# Side-chain changes at a nanobody's interface with RlpA

The target was the probable endolytic peptidoglycan transglycosylase RlpA, a bacterial protein, or possibly one domain of it: MYQFYETGNGSWYGKELHGRATASGERFNMNEYTAAHKYLPFGTIVEVTNINTGKMVTARINDRGPFRHGRVLDLSSKAFSAIANTSQGVIPMEIRIVSYPQLSTQ

The starting binder was a 114-residue nanobody: QVQLVESGGGLVQAEGSLRLSCLVSGDYFEMALLGWYRQAPGKQREFVARIFGEDYIEYADSVRGRFTISKDNSKKTLYLQMGSLQPEDTAVYYCRLLFLGDYWGQGTQVTVSS

The site lay across target strands carrying Ile45, Met56 to Arg60 and Val98, bordered by loops bearing Tyr2, Glu32, Tyr33 and Pro101 to Leu103. The nanobody's CDR1 met Tyr33 and Ile45, CDR2 reached from Glu32 across the strands to Gln102, and the CDR3 backbone hydrogen-bonded to Tyr2.

All structures were computed, and each change was judged by how a structure prediction rated the interface, with nothing measured. Numbering is sequential along each chain, not an antibody scheme. Changes were always made in the nanobody, starting from the best design so far, called the parent sequence.

## 1. p.Leu33Pro

Leu33 in CDR1 rested against target Ile45. With proline, predicted affinity decreased sharply, and the nanobody could not be placed reliably. Proline probably both shortened a hydrophobic contact and disturbed the local backbone.

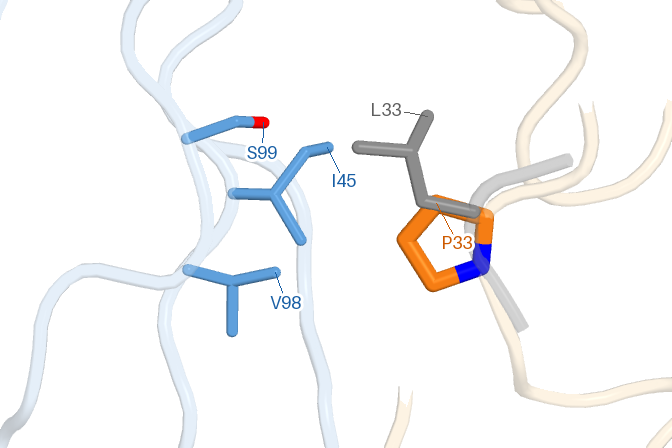
p.Leu33Pro near target Ile45 and Val98, with the old side chain gray, the new one orange and target residues blue. The close-ups each come from a single predicted structure, whose polar contacts are dashed; the discussion ignores those that don't recur across predictions.

## 2. p.Tyr56His

Tyr56 in CDR2 lay against target Gly43 and Arg60. The modelled interaction became far weaker, leaving the binding mode uncertain. Histidine's smaller, more polar ring may be a poor substitute for tyrosine's broad face beside an arginine.

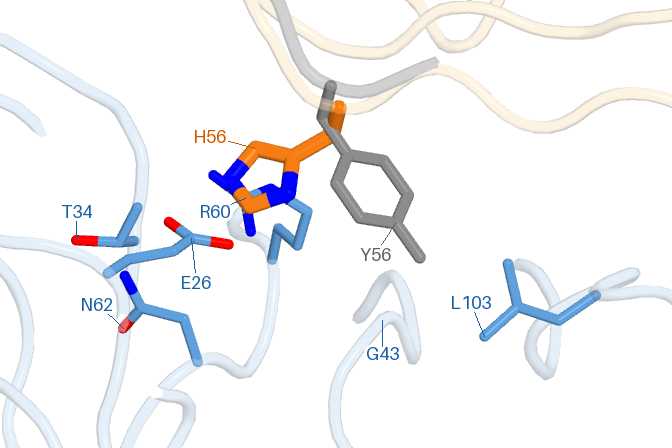
p.Tyr56His, superimposed on the parent pose near target Gly43 and Arg60.

## 3. p.Gly53Pro + p.Tyr59Lys

In CDR2, Gly53 grazed target Glu32, while Tyr59 had no consistent partner. The pair was predicted to be very damaging, and no dependable complex emerged. Such sparse contacts do not explain the loss, though either change might have distorted CDR2.

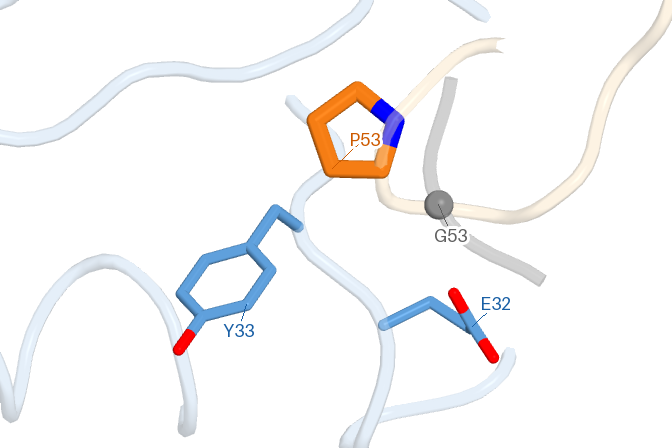
p.Gly53Pro, superimposed on the parent pose near target Glu32 and Tyr33.

## 4. p.Glu54Pro + p.Tyr56Leu

Glu54 touched target Glu32, and Tyr56 covered target Gly43 and Arg60. Together these CDR2 changes were predicted to diminish binding greatly, with no settled orientation. A constrained loop, the missing aromatic ring or both could have been responsible.

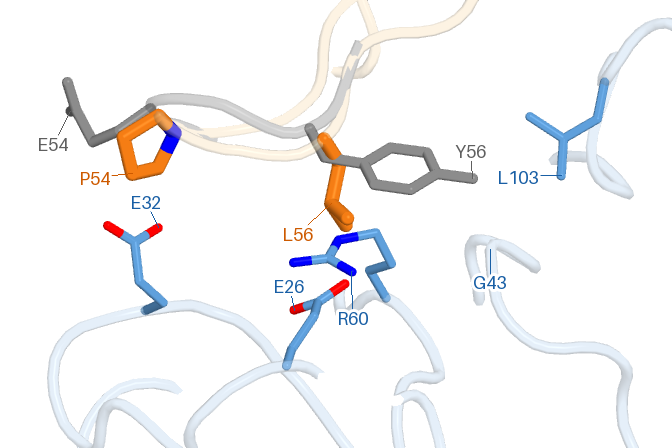
p.Glu54Pro + p.Tyr56Leu, overlaid on the parent pose beside target Glu32, Gly43 and Arg60.

## 5. p.Phe52Glu

Phe52 in CDR2 sat centrally, among target Tyr33, Ile45, Thr58, Ala59 and Arg60. Predicted affinity decreased steeply, and the docking became unreliable. Burying a carboxylate where a nonpolar ring had been probably cost more than nearby Arg60 could repay.

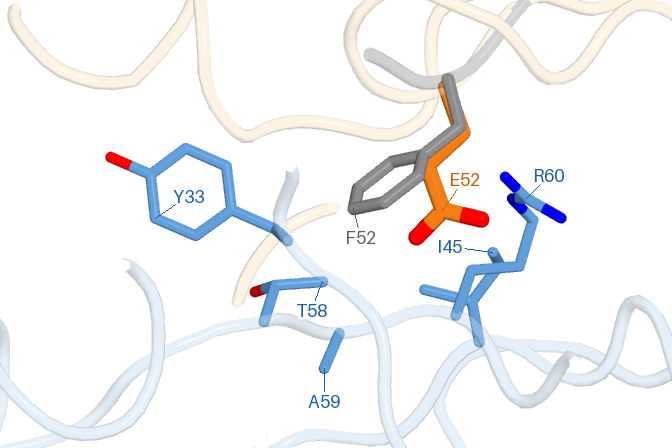
p.Phe52Glu, overlaid on the parent pose among target Tyr33, Ile45, Thr58, Ala59 and Arg60.

## 6. p.Phe99Val

Phe99 in CDR3 leaned on target Thr58 and hydrogen-bonded through its backbone to target Tyr2. The modelled interaction became far stronger, and this design replaced the starting nanobody as the parent sequence.

Val99 kept the backbone bond but gave up Thr58, which binder Met31 now touched. The smaller side chain may have relieved crowding and let CDR1 settle against the strand.

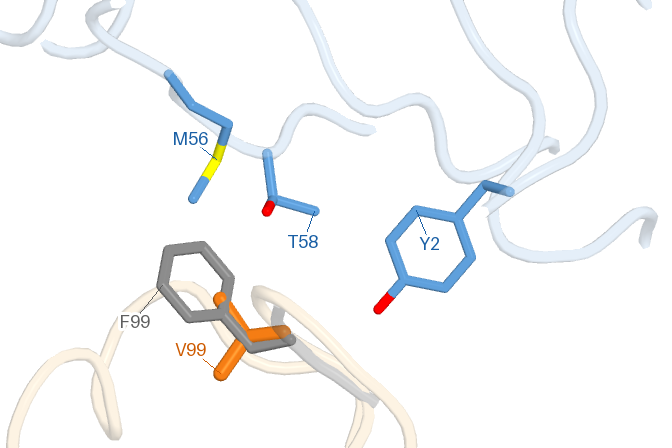
p.Phe99Val beside target Tyr2, Met56 and Thr58.

## 7. p.Tyr56Leu

Tyr56, the partner of target Gly43 and Arg60, was now changed to leucine on its own. This was predicted to be severely damaging, and no convincing arrangement remained. Hydrophobicity alone seemed insufficient, perhaps because branched leucine cannot lie flat against glycine or stack with arginine.

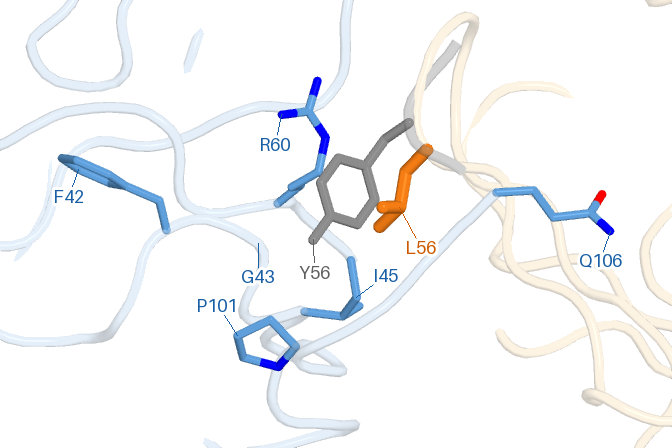
p.Tyr56Leu near target Gly43, Ile45 and Arg60.

## 8. p.Tyr56Glu

Glutamate replaced the same tyrosine beside target Gly43 and Arg60. A large decrease in predicted affinity followed, with the complex poorly defined. Any attraction to Arg60 apparently failed to compensate for the ring, consistent with the histidine and leucine results.

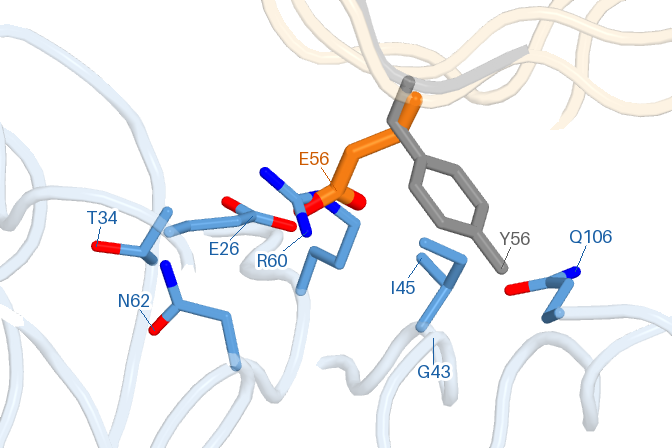
p.Tyr56Glu, superimposed on the parent pose near target Glu26, Gly43 and Arg60.

## 9. p.Leu33Met + p.Phe52Met

Binder Leu33 and Phe52 shared target Ile45, with Phe52 also reaching Tyr33 and Thr58 to Arg60. The modelled interaction got much weaker and lost its clear geometry. Flexible methionines may have preserved the nonpolar character without the shape, although neither can be blamed individually.

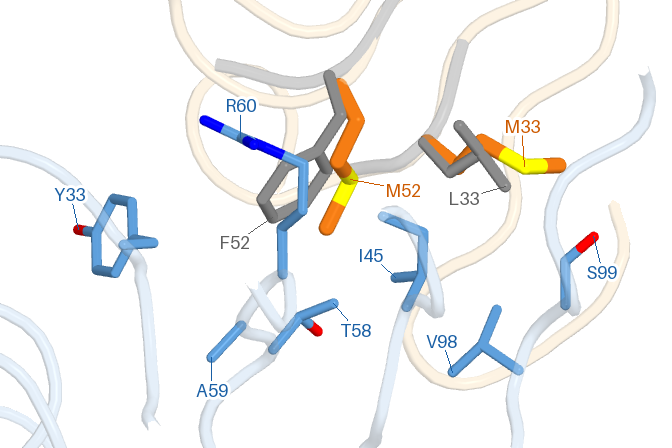
p.Leu33Met + p.Phe52Met, overlaid on the parent pose near target Tyr33, Ile45 and Arg60.

## 10. p.Glu58Ser

Glu58 in CDR2 contacted target Pro101 and Gln102, hydrogen-bonding to the latter's backbone. Serine was predicted to diminish binding greatly, and the nanobody's position became uncertain. Its hydroxyl was probably too close to its own main chain to reach that loop.

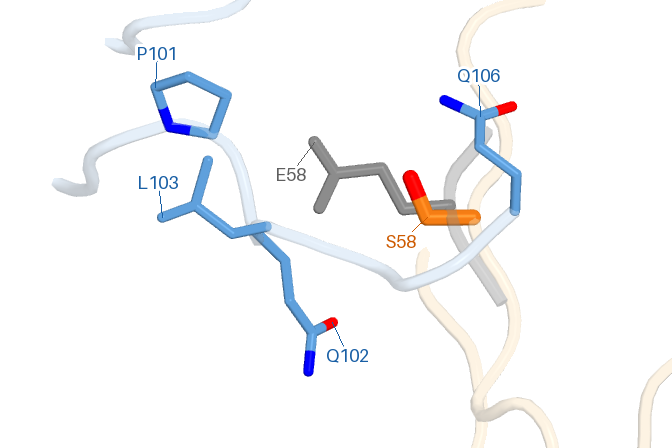
p.Glu58Ser beside target Pro101, Gln102 and Leu103.

## 11. p.Leu100Arg

In the parent sequence, Leu100 of CDR3 rested on target Met56. Predicted affinity increased, and arginine was carried forward with Val99.

Arg100 still lay against Met56, added a hydrogen bond to that residue's backbone, and restored the starting design's main-chain bond from this position to target Tyr2. Arginine plausibly suited the spot because its aliphatic stem can stand in for leucine while its tip donates hydrogen bonds.

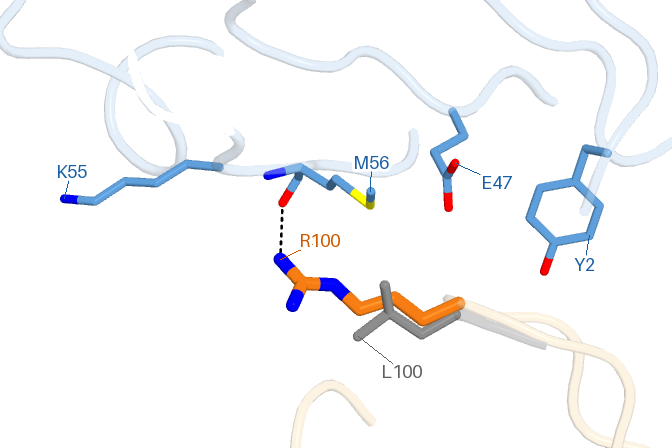
p.Leu100Arg near target Tyr2, Glu47 and Met56.

## 12. p.Gly53Lys

Gly53 in CDR2 made only glancing contact with target Glu32. Lysine made the modelled interaction far weaker.

Lys53 pressed against target Tyr33, which binder Glu30 and Met31 no longer touched, and Glu30 lost its salt bridge to target Lys78. Binder Asp55 also approached the similarly charged target Glu32. New contacts from binder Met31 to Met56 and binder Leu33 to Val98 did not compensate. The long side chain probably displaced CDR1 from Tyr33.

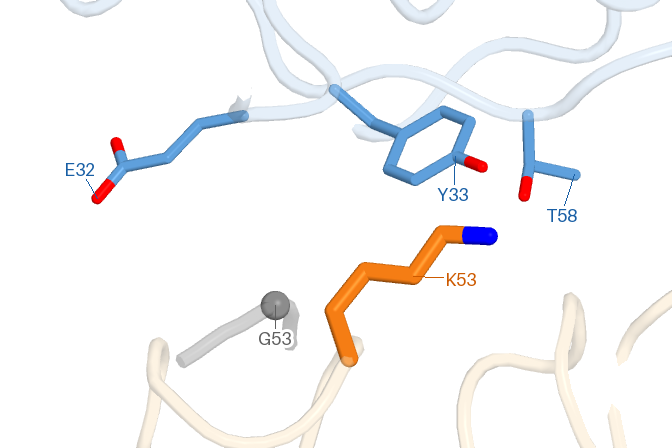
p.Gly53Lys beside target Glu32, Tyr33 and Thr58.

## 13. p.Met31Asn + p.Glu54Ile

Met31 in CDR1 touched target Tyr33, Val57 and Thr58, with its backbone hydrogen-bonded to Thr58. Glu54 in CDR2 made a backbone hydrogen bond to target Glu32 but held a negative charge against it. The combination was predicted to be advantageous and became the parent sequence.

Asn31 let go of Val57, kept the other contacts and added a hydrogen bond to the Thr58 backbone. Ile54 still touched Glu32, without the hydrogen bond or the charge conflict. Better polar pairing, reduced repulsion or both may have helped, even though binder Asp55 now sat near Glu32.

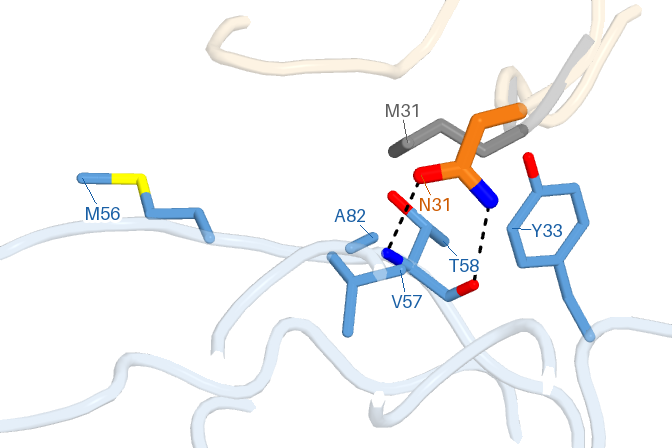
p.Met31Asn near target Tyr33, Val57 and Thr58.

## 14. p.Glu58Ser

Glu58 now contacted target Leu103 as well as Pro101 and Gln102, retaining its bond to the Gln102 backbone. Predicted affinity decreased with serine, though less drastically than in design 10. The complex held together, but Ser58 made no lasting contact, again suggesting that this position needed reach.

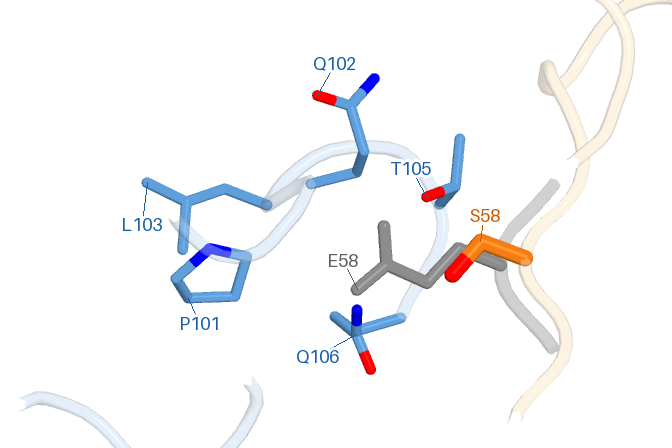
p.Glu58Ser alongside target Pro101, Gln102 and Leu103.

## 15. p.Asn31Gly + p.Arg100Leu

Asn31 touched target Tyr33 and hydrogen-bonded with Thr58, while Arg100 bonded to target Tyr2 and Met56. Replacing both was predicted to be highly damaging, and no trustworthy placement resulted. Neither new residue offers side-chain hydrogen bonds to the target strand, a plausible cause, but their effects could not be separated.

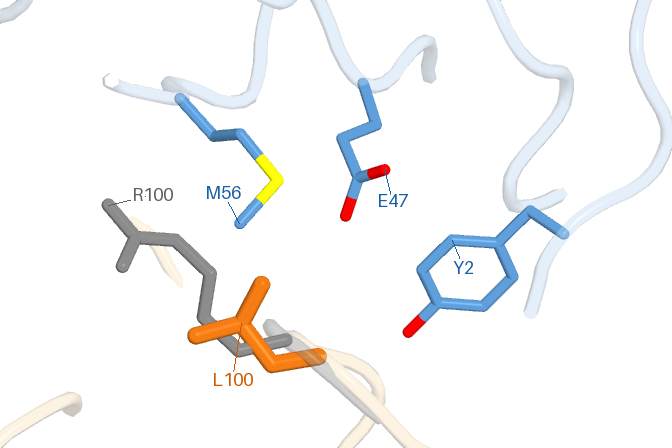
p.Arg100Leu near target Tyr2, Glu47 and Met56.

## 16. p.Glu58Ser + p.Gly101Val

Glu58 held the target loop at Pro101 to Leu103, and the backbone of CDR3's Gly101 bonded to target Tyr2. The modelled interaction weakened greatly, leaving the pose unresolved. Serine alone had been less harmful in this parent sequence, so valine probably added a penalty, perhaps by straining CDR3.

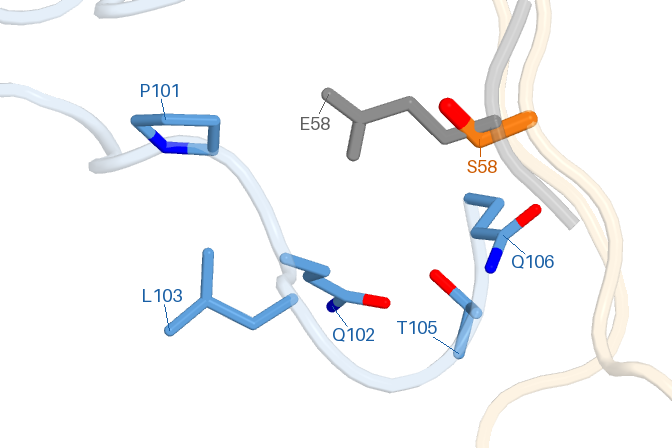
p.Glu58Ser near target Pro101, Gln102 and Leu103.

## 17. p.Asn31Arg

Asn31 lay against target Tyr33 and Thr58, hydrogen-bonding with the latter. Arginine was predicted to diminish binding severely. Arg31 kept only Tyr33, and binder Glu30 lost its salt bridge to target Lys78. Arginine was probably too long for the close fit at Thr58, and separating binder Asp55 from target Glu32 did not offset the loss.

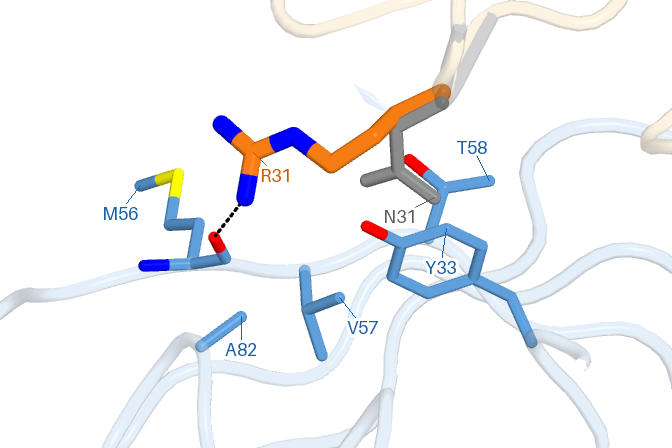
p.Asn31Arg beside target Tyr33, Val57 and Thr58.

## 18. p.Glu30Trp + p.Leu33Phe

In CDR1, Glu30 formed a salt bridge with Lys78 on a target helix, and Leu33 touched target Ile45. Predicted affinity decreased sharply, with no well-defined complex. The lost charge pair, crowding by the larger rings or both could account for this.

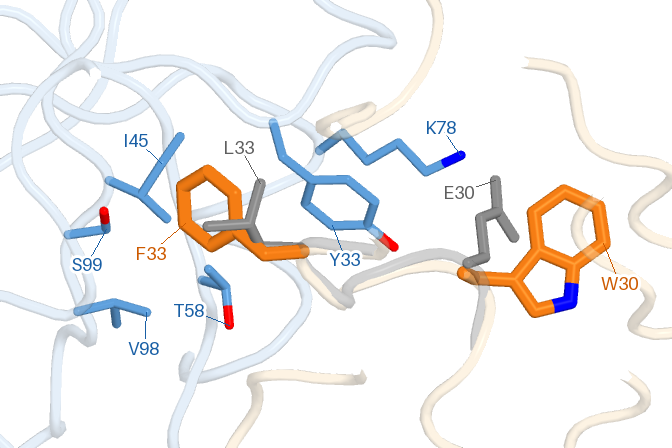
p.Glu30Trp + p.Leu33Phe, superimposed on the parent pose near target Tyr33, Ile45 and Lys78.

## The final design

Design 13 was the best overall, carrying p.Met31Asn + p.Glu54Ile + p.Phe99Val + p.Leu100Arg. Its interface was confidently predicted, and its modelled interaction was far stronger than the starting nanobody's.

Final sequence: QVQLVESGGGLVQAEGSLRLSCLVSGDYFENALLGWYRQAPGKQREFVARIFGIDYIEYADSVRGRFTISKDNSKKTLYLQMGSLQPEDTAVYYCRLLVRGDYWGQGTQVTVSS

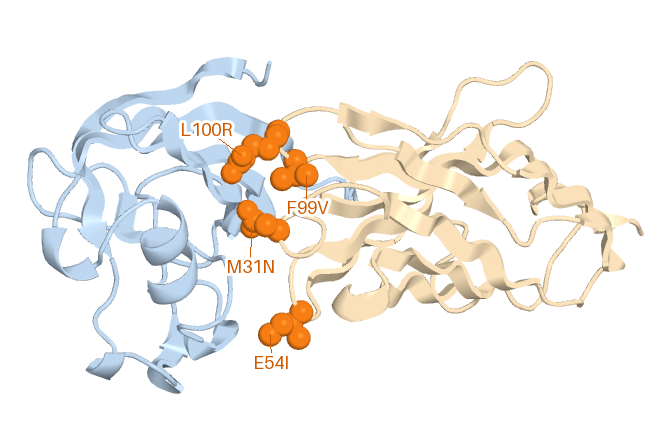
The final complex, with the target pale blue, the binder pale orange and side chains differing from the start as orange spheres.

## What this target wants from a binder

The predictions favored a closely fitted hydrophobic and aromatic center: binder Phe52 among target Tyr33, Ile45 and Thr58 to Arg60, binder Leu33 on Ile45, and binder Tyr56 against Gly43 and Arg60.

Around it, they favored polar side chains of suitable length to reach the target backbone: binder Asn31 to Thr58, Arg100 to Met56 and Glu58 to Gln102. Valine was preferred to phenylalanine at binder position 99, within a CDR3 whose backbone bonded to target Tyr2. Neutral Ile54 beside target Glu32 belonged to the favored pattern, although its benefit was never separated from that of Asn31. Binder Glu30 paired with target Lys78, and binder Arg50 bonded to target Ser99 and Tyr100, but neither was tested alone.

The predictions argued against proline at binder position 33, glutamate at 52, replacing Tyr56, shortening Glu58, a long basic side chain at 31 or 53, and probably added bulk at Gly101.